# Shaping a nanobody against a CdiI immunity protein

An aspartate sits on a helix of the target, with phenylalanine and leucine side chains close by. It belongs to a mixed acidic and greasy site on a CdiI immunity protein domain-containing protein from Alphaproteobacteria. Our binder is a 125-residue nanobody. Every structure and outcome here comes from computer prediction, with no laboratory measurement behind it.

Target: MPVPDEFVTFTAFFHQDFDLLFADGEGLIEDAIGHTPIEQRKIIKDYLDDLLSGKYTEAELRLIWKSTRAEISPFRGNDGSCADFLRLIRSFFA

Starting nanobody: QVQLVESGGGLVQTGGSLRLSCAASGRTIGVVAYGWFRQAPGKEREFVSSIYKFSGTTFYANSVKGRFTISRDNAKNTVYLQMNSLKAEDTAVYYCAAAVNFFLSTTDESAYKYWGQGTQVTVSS

The two are predicted to dock like this:
């Protein structure tokens, strides 16, 4: 499934201007969703379900995340988990 | 808004085993991972083990690899630390913690916002 423009725009909320040492993942995700037009939320939710369907490896998910407008990543080297972060984001959608 | 309560600490002989439990309650939706840290007298608190909430992916400090196992019961919202082959150097207060900063390593104390009050583990010869 190609990366939807709606998802790319959504990821722009993960901005390097946040102080990563004090970032609250729940608050950031809720703010990102709150700034997303209601008609776009289903598109993003369906895309997250596709990403988390089991057809992608962690390495593939990291490449997809890096192809978006996100300026920060929930992973580095052998550390972190893109899949776990995407599941966290998905859990905030209705 | 997350409460963490550790249990299962105690006195055990070298070579023995102990299982710690950490019951999580409250609003856990924003928790990304749970961790165990420990602090021996006169030392800084150190990372022991962590587990991601969704995938169950685990991490261990080198000093405990092969001896300790972290696990989670999703239905009970409870994290466990099975400690085998205990050594005197494992004596410490063990703290359960919940991470909410997804952009920091789960081995980093700064990733963890919520902490239990700790449970004492004492390993005697």
């Amino acid at each position: 499934m190609p990366v939807p423009d709606e998802f790319v725009t959504f990821t722009a909320f993960f901005h390097q201007d946040f102080d990563l040492l004090f970032a609250d993942g729940e608050g950031l995700i809720e703010d990102a969703i709150g700034h997303t037009p209601i008609e776009q939320r289903k598109i993003i939710k369906d895309y997250l379900d596709d990403l988390l369907s089991g057809k992608y490896t962690e390495a593939e998910l990291r490449l997809i995340w890096k192809s978006t407008r996100a300026e920060i990543s929930p992973f580095r080297g052998n550390d972190g988990s893109c899949a776990d972060f995407l599941r966290l984001i998905r859990s905030f959608f209705a | 808004q997350v409460q963490l309560v550790e249990s299962g600490g105690g006195l055990v002989q070298t070579g023995g085993s102990l299982r710690l439990s950490c019951a999580a309650s409250g609003r856990t939706i924003g928790v990304v991972a749970y961790g165990w840290f420990r602090q021996a007298p006169g030392k800084e608190r150190e990372f022991v083990s962590s587990i991601y909430k969704f995938s169950g992916t685990t991490f261990y400090a080198n000093s405990v690899k092969g001896r300790f196992t972290i696990s989670r019961d999703n239905a009970k919202n409870t994290v466990y630390l099975q400690m085998n082959s205990l050594k005197a150097e494992d004596t410490a207060v063990y703290y359960c913690a919940a991470a909410v900063n997804f952009f920091l390593s789960t081995t980093d104390e700064s990733a963890y916002k919520y902490w239990g009050q700790g449970t004492q583990v004492t390993v005697s010869s």

Residues are numbered sequentially along each chain, not by an antibody scheme. That aspartate is the target's D84, and the nanobody's CDR2 lies against it. CDR1 reaches the target's E26, E30 and F92, while CDR3 spans from D24 to F85. Each round alters the nanobody and compares it with the reference, the best design up to that point.

## Round 1: V32I

With V32I in CDR1, the modelled interaction gets stronger. Valine has no consistent contact with the target, whereas isoleucine rests against the target's D84 and L88. The extra carbon probably closes a small gap beside the helix. This design becomes the reference.

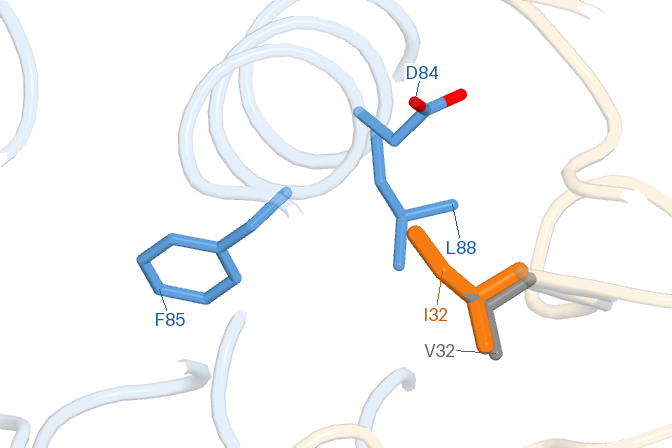
V32I near D84, F85 and L88, with the old side chain in gray, the new one in orange and target residues in blue. Dashes in these pictures mark polar contacts in a single prediction; some don't hold up in repeat predictions, and the text doesn't count them.

## Round 2: Y52R

Y52R in CDR2 is predicted to impair binding. Tyrosine lies across the target's G80, S81 and D84; arginine instead hydrogen-bonds to the backbone of D79. The nanobody's F54 and V100 also lose backbone hydrogen bonds. A broad ring seems to suit this surface better than a flexible cation, despite the nearby acids. Y52 stays.

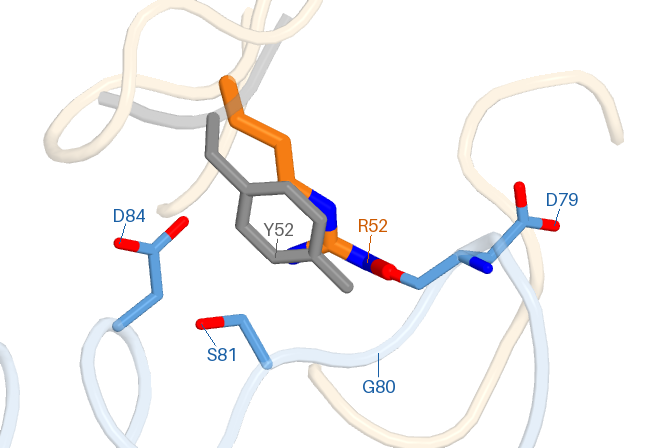
Y52R beside the target's D79, G80, S81 and D84.

## Round 3: I29L + Y52L

The calculation disfavors I29L + Y52L. In CDR1, leucine keeps isoleucine's contact with the target's F92. At 52, leucine only grazes D79 and D84, and the nanobody's F54 and S55 lose backbone hydrogen bonds to D84. The missing ring is a plausible cause, but the changes are not tested separately. Neither is kept.

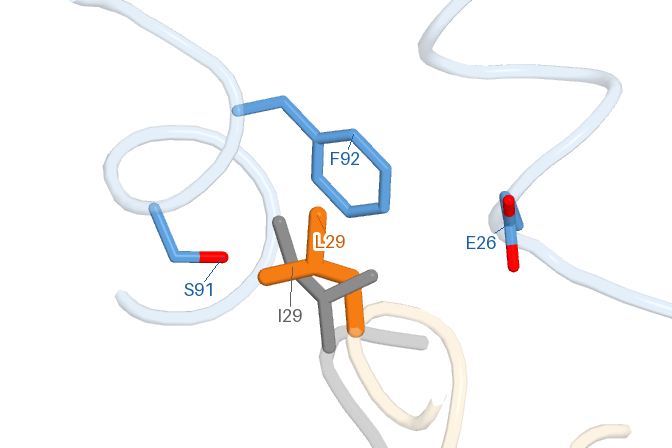
I29L with the target's E26, S91 and F92.

## Round 4: R27N

R27N makes the modelled interaction much weaker. This CDR1 arginine forms salt bridges with the target's E26 and E30, while asparagine hardly reaches E26. Being short and neutral, it presumably cannot replace that attraction to the acidic helix. The reference keeps R27.

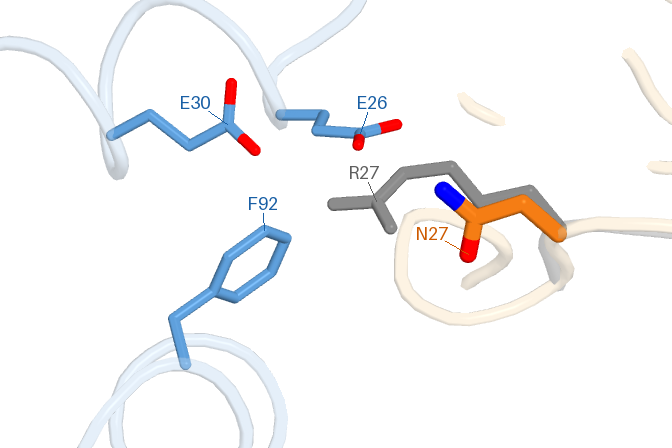
R27N with the target's E26, E30 and F92.

## Round 5: I32V + Y52K

Together, I32V + Y52K are strongly disfavored by the calculation. Valine touches the target's L88 but gives up D84. Lysine, like arginine before it, trades the tyrosine's broad contact for a hydrogen bond to the backbone of the target's D79. Both changes may contribute, and both are dropped.

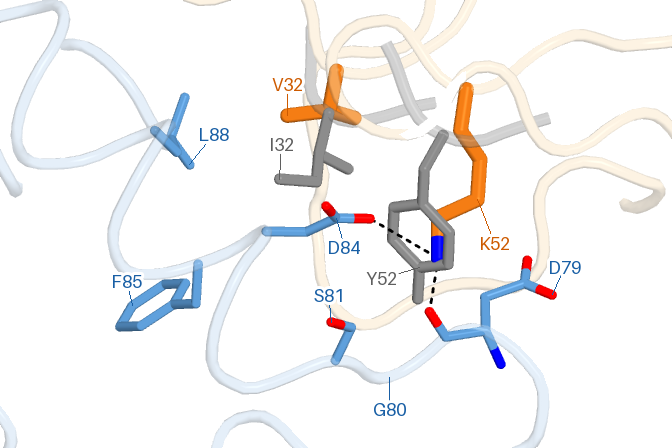
I32V + Y52K among the target's D79, G80, S81, D84, F85 and L88.

## Round 6: G30M

G30M in CDR1 leaves predicted binding about the same. Glycine skims the target's E26, L88 and F92, while methionine settles against E26. That glutamate loses its salt bridge to the nanobody's R27 but gains partners in K113 and Y114, so the exchanges may cancel. The reference is unchanged.

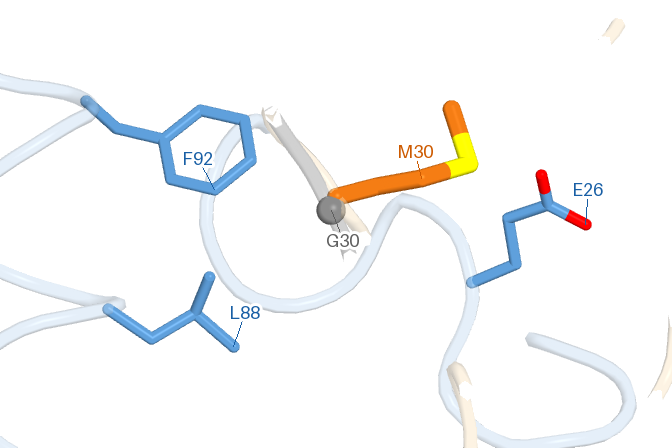
G30M near the target's E26, L88 and F92.

## Round 7: F54P + F103H

F54P + F103H is predicted to impair binding severely. In the reference, F54 in CDR2 covers the target's R87 and L88 and makes a backbone hydrogen bond to D84. F103 in CDR3 nestles against L28, I72 and S73, with a backbone hydrogen bond to R76. The variant cannot be placed reliably, so its contacts are unknown. Proline restricts the backbone and histidine is more polar, and either could matter. The pair is discarded.

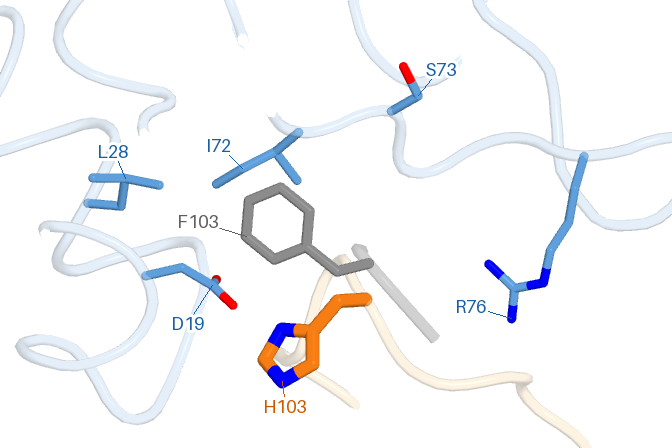
F103H with the target's D19, L28, I72, S73 and R76.

## Round 8: V100R + L104G

The modelled interaction weakens sharply with V100R + L104G, both in CDR3. Valine touches the target's D24 and pairs backbone to backbone with G25; arginine exchanges these for a salt bridge with E26. Glycine gives up leucine's light touch on the target's R76. Either change could unsettle the loop, and the new charge pair evidently does not compensate. Neither carries forward.

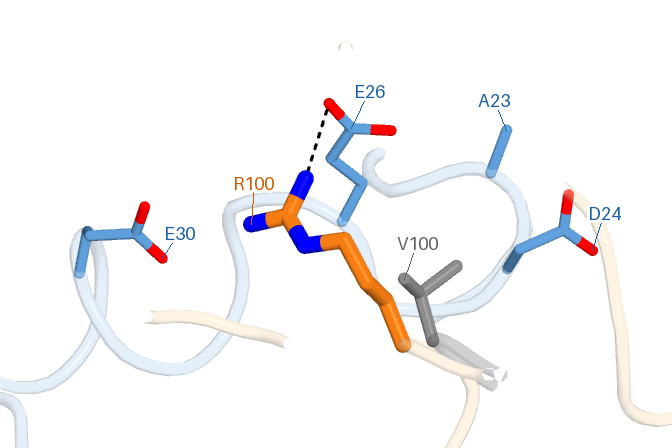
V100R near the target's A23, D24, E26 and E30.

## Round 9: G30A + S55K

The calculation heavily disfavors G30A + S55K. The original glycine has only glancing contacts, but S55 in CDR2 hydrogen-bonds to the target's D84 through both backbone and side chain. No trustworthy arrangement emerges for the variant. Replacing that compact hydroxyl with a long lysine may be the trouble, though alanine cannot be cleared. The reference stands.

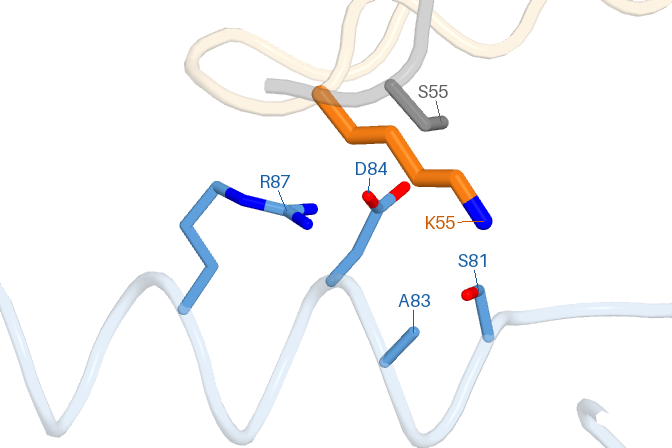
S55K beside the target's S81, A83, D84 and R87.

## Round 10: S105D

S105D in CDR3 gives a weaker modelled interaction. Serine hydrogen-bonds to the target's D79, whereas aspartate puts a negative charge next to it. Swapping a hydrogen bond for repulsion is the likely cost. S105 remains.

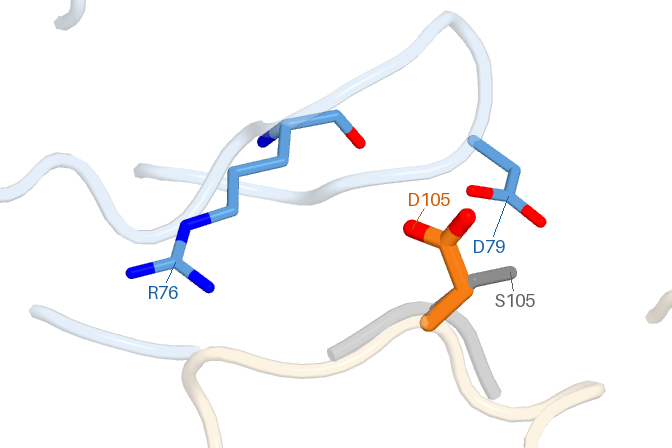
S105D near the target's R76 and D79.

## Round 11: S55T + F103W

S55T + F103W is predicted to improve binding. Threonine preserves serine's hydrogen bonds to the target's D84 and adds close contact with A83 and D84. Tryptophan keeps the backbone hydrogen bond to the target's R76, while its larger ring shifts from L28, I72 and S73 to F18, D24 and G25. Either could supply the gain, and both enter the reference.

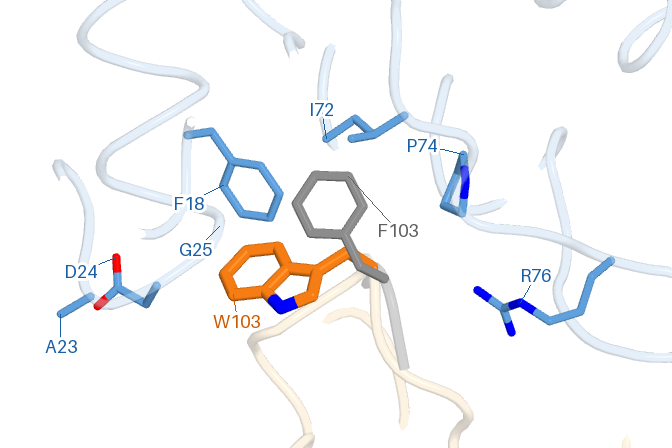
F103W among the target's F18, D24, G25, I72 and R76.

## Round 12: T55S + W103N

With T55S + W103N, the modelled interaction becomes far weaker. Serine still hydrogen-bonds to the target's D84 but loses A83. Asparagine retains the target's F18 and the backbone bond to R76, but not D24 or G25. Since those hydrogen bonds survive, reduced surface contact is a likely explanation. The pair is rejected.

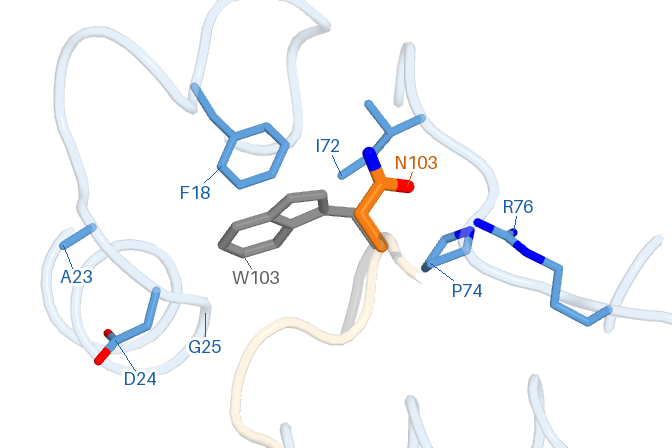
W103N with the target's F18, D24, G25 and R76.

## Round 13: T55V

T55V is strongly disfavored by the calculation. Valine has nearly threonine's shape, but a methyl replaces the hydroxyl that bonds to the target's D84. The prediction finds no dependable placement for this variant. With shape so closely matched, the hydroxyl is probably what matters. T55 stays.

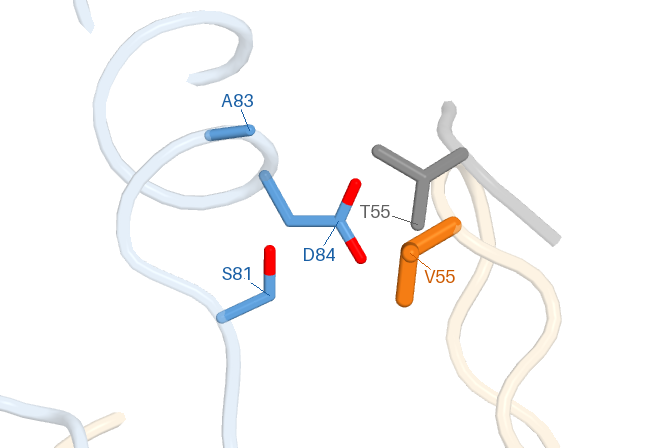
T55V beside the target's S81, A83 and D84.

## Round 14: F102L

F102L in CDR3 is predicted to impair binding greatly. Phenylalanine sits among the target's F14, G25, L28, I29 and F85, a largely hydrophobic pocket. Leucine reaches only G25 and F85, and the neighboring W103 slips off D24 and G25. Greasiness alone appears insufficient without the ring's size and shape, so F102 is retained.

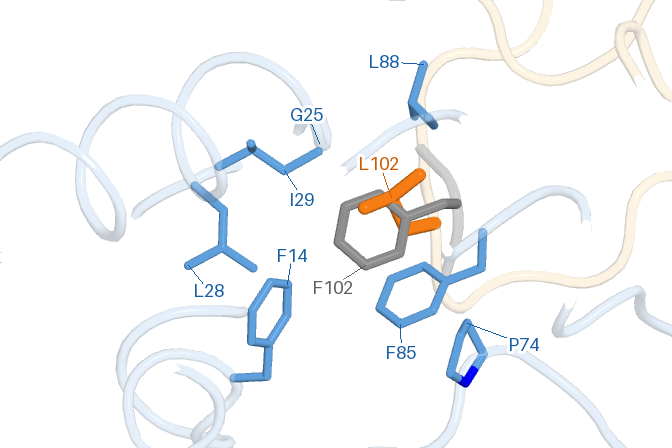
F102L among the target's F14, G25, L28, I29 and F85.

## Round 15: G30L

G30L weakens the modelled interaction considerably. Unlike glycine, leucine presses against the target's E26, and the nanobody's I29 moves from the target's F92 to S91. Methionine was tolerated here, so size alone is no explanation; leucine's branching may be harder to accommodate. Glycine stays.

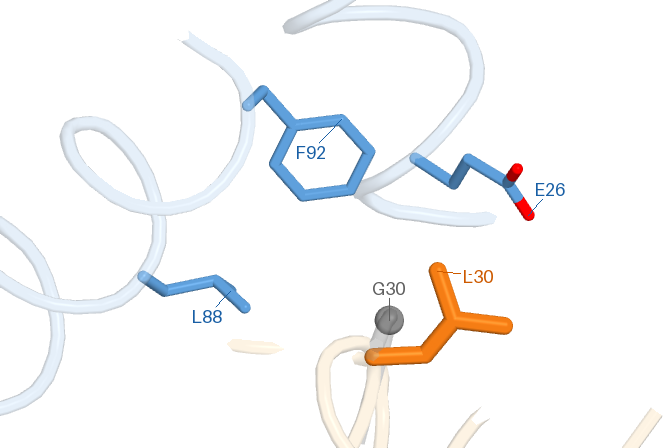
G30L near the target's E26, L88 and F92.

## Round 16: N101R

The calculation favors N101R in CDR3. Asparagine merely brushes the target's A23, D24 and G25, while arginine hydrogen-bonds to the backbone of A23. The nanobody's F102 also picks up the target's I72. Arginine's reach probably helps, and its charge may suit this acidic loop, although no salt bridge appears. R101 joins the reference.

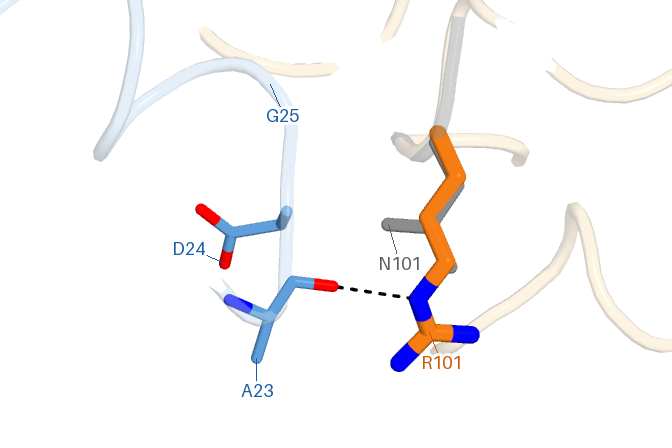
N101R beside the target's A23, D24 and G25.

## Round 17: F59T

Predicted binding is essentially unchanged by F59T in CDR2. Phenylalanine leans on the target's D79, and threonine makes no lasting contact. That suggests the ring contributes little here. With nothing gained, F59 remains.

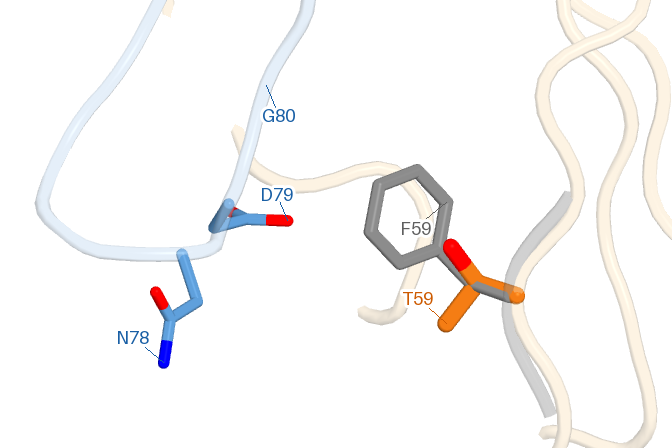
F59T near the target's N78, D79 and G80.

## Round 18: W103L

W103L makes the modelled interaction weaker. Leucine leaves tryptophan's place by the target's F18, D24 and G25 for L20, L21 and I72, and the backbone hydrogen bond to R76 disappears. The nanobody's R101 trades the target's A23 for F22 and a salt bridge with D24. The large ring may hold the loop in a better position, and W103 is kept.

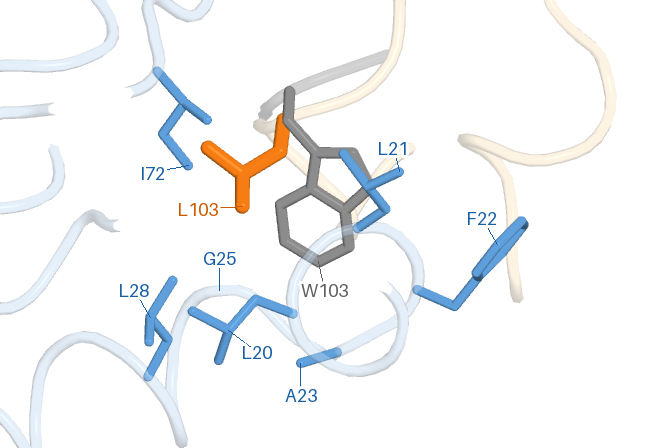
W103L among the target's L20, L21, F22, G25 and I72.

## Round 19: F54W

F54W is neither favored nor disfavored by the calculation. Tryptophan covers the target's D84, R87 and L88 just as phenylalanine does, with the same backbone hydrogen bond to D84. The extra ring area seems to add little, so F54 stays.

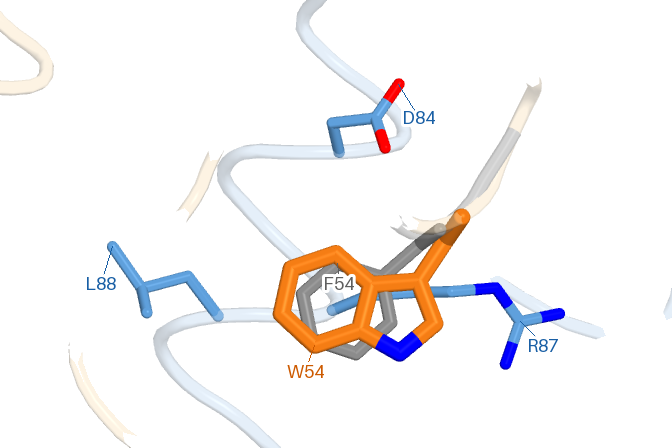
F54W against the target's D84, R87 and L88.

## The final design

The best design is the reference from round 16, carrying V32I + S55T + N101R + F103W. Its modelled interaction is much stronger than the starting nanobody's, and its interface is predicted with confidence.

Final nanobody: QVQLVESGGGLVQTGGSLRLSCAASGRTIGVIAYGWFRQAPGKEREFVSSIYKFTGTTFYANSVKGRFTISRDNAKNTVYLQMNSLKAEDTAVYYCAAAVRFWLSTTDESAYKYWGQGTQVTVSS

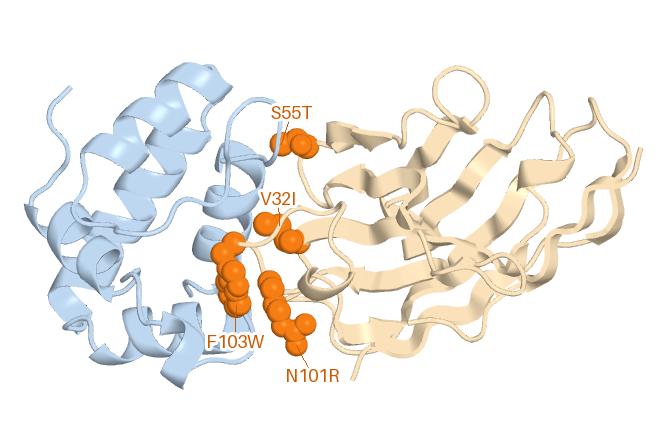
The final complex, with the target in pale blue, the nanobody in pale orange and side chains that differ from the start as orange spheres.

## What this target wants

Around the target's D84, the predictions favor a small hydroxyl-bearing side chain at nanobody position 55, with tyrosine at 52, isoleucine at 32 and an aromatic ring at 54 alongside. In CDR3 they favor phenylalanine at 102 to fill the hydrophobic pocket and a large aromatic at 103, where the best design has tryptophan.

Positive charge is favored in particular places: arginine at 27, facing the target's E26 and E30, and at 101, reaching the backbone of A23. An acidic target does not reward it everywhere, since designs with arginine or lysine at 52, lysine at 55 or arginine at 100 all fare worse in the calculation, though several carry a second change.

The predictions also argue against removing the hydroxyl at 55, replacing the rings at 102 or 103 with leucine, putting leucine at 30, or placing an acid at 105 opposite the target's D79.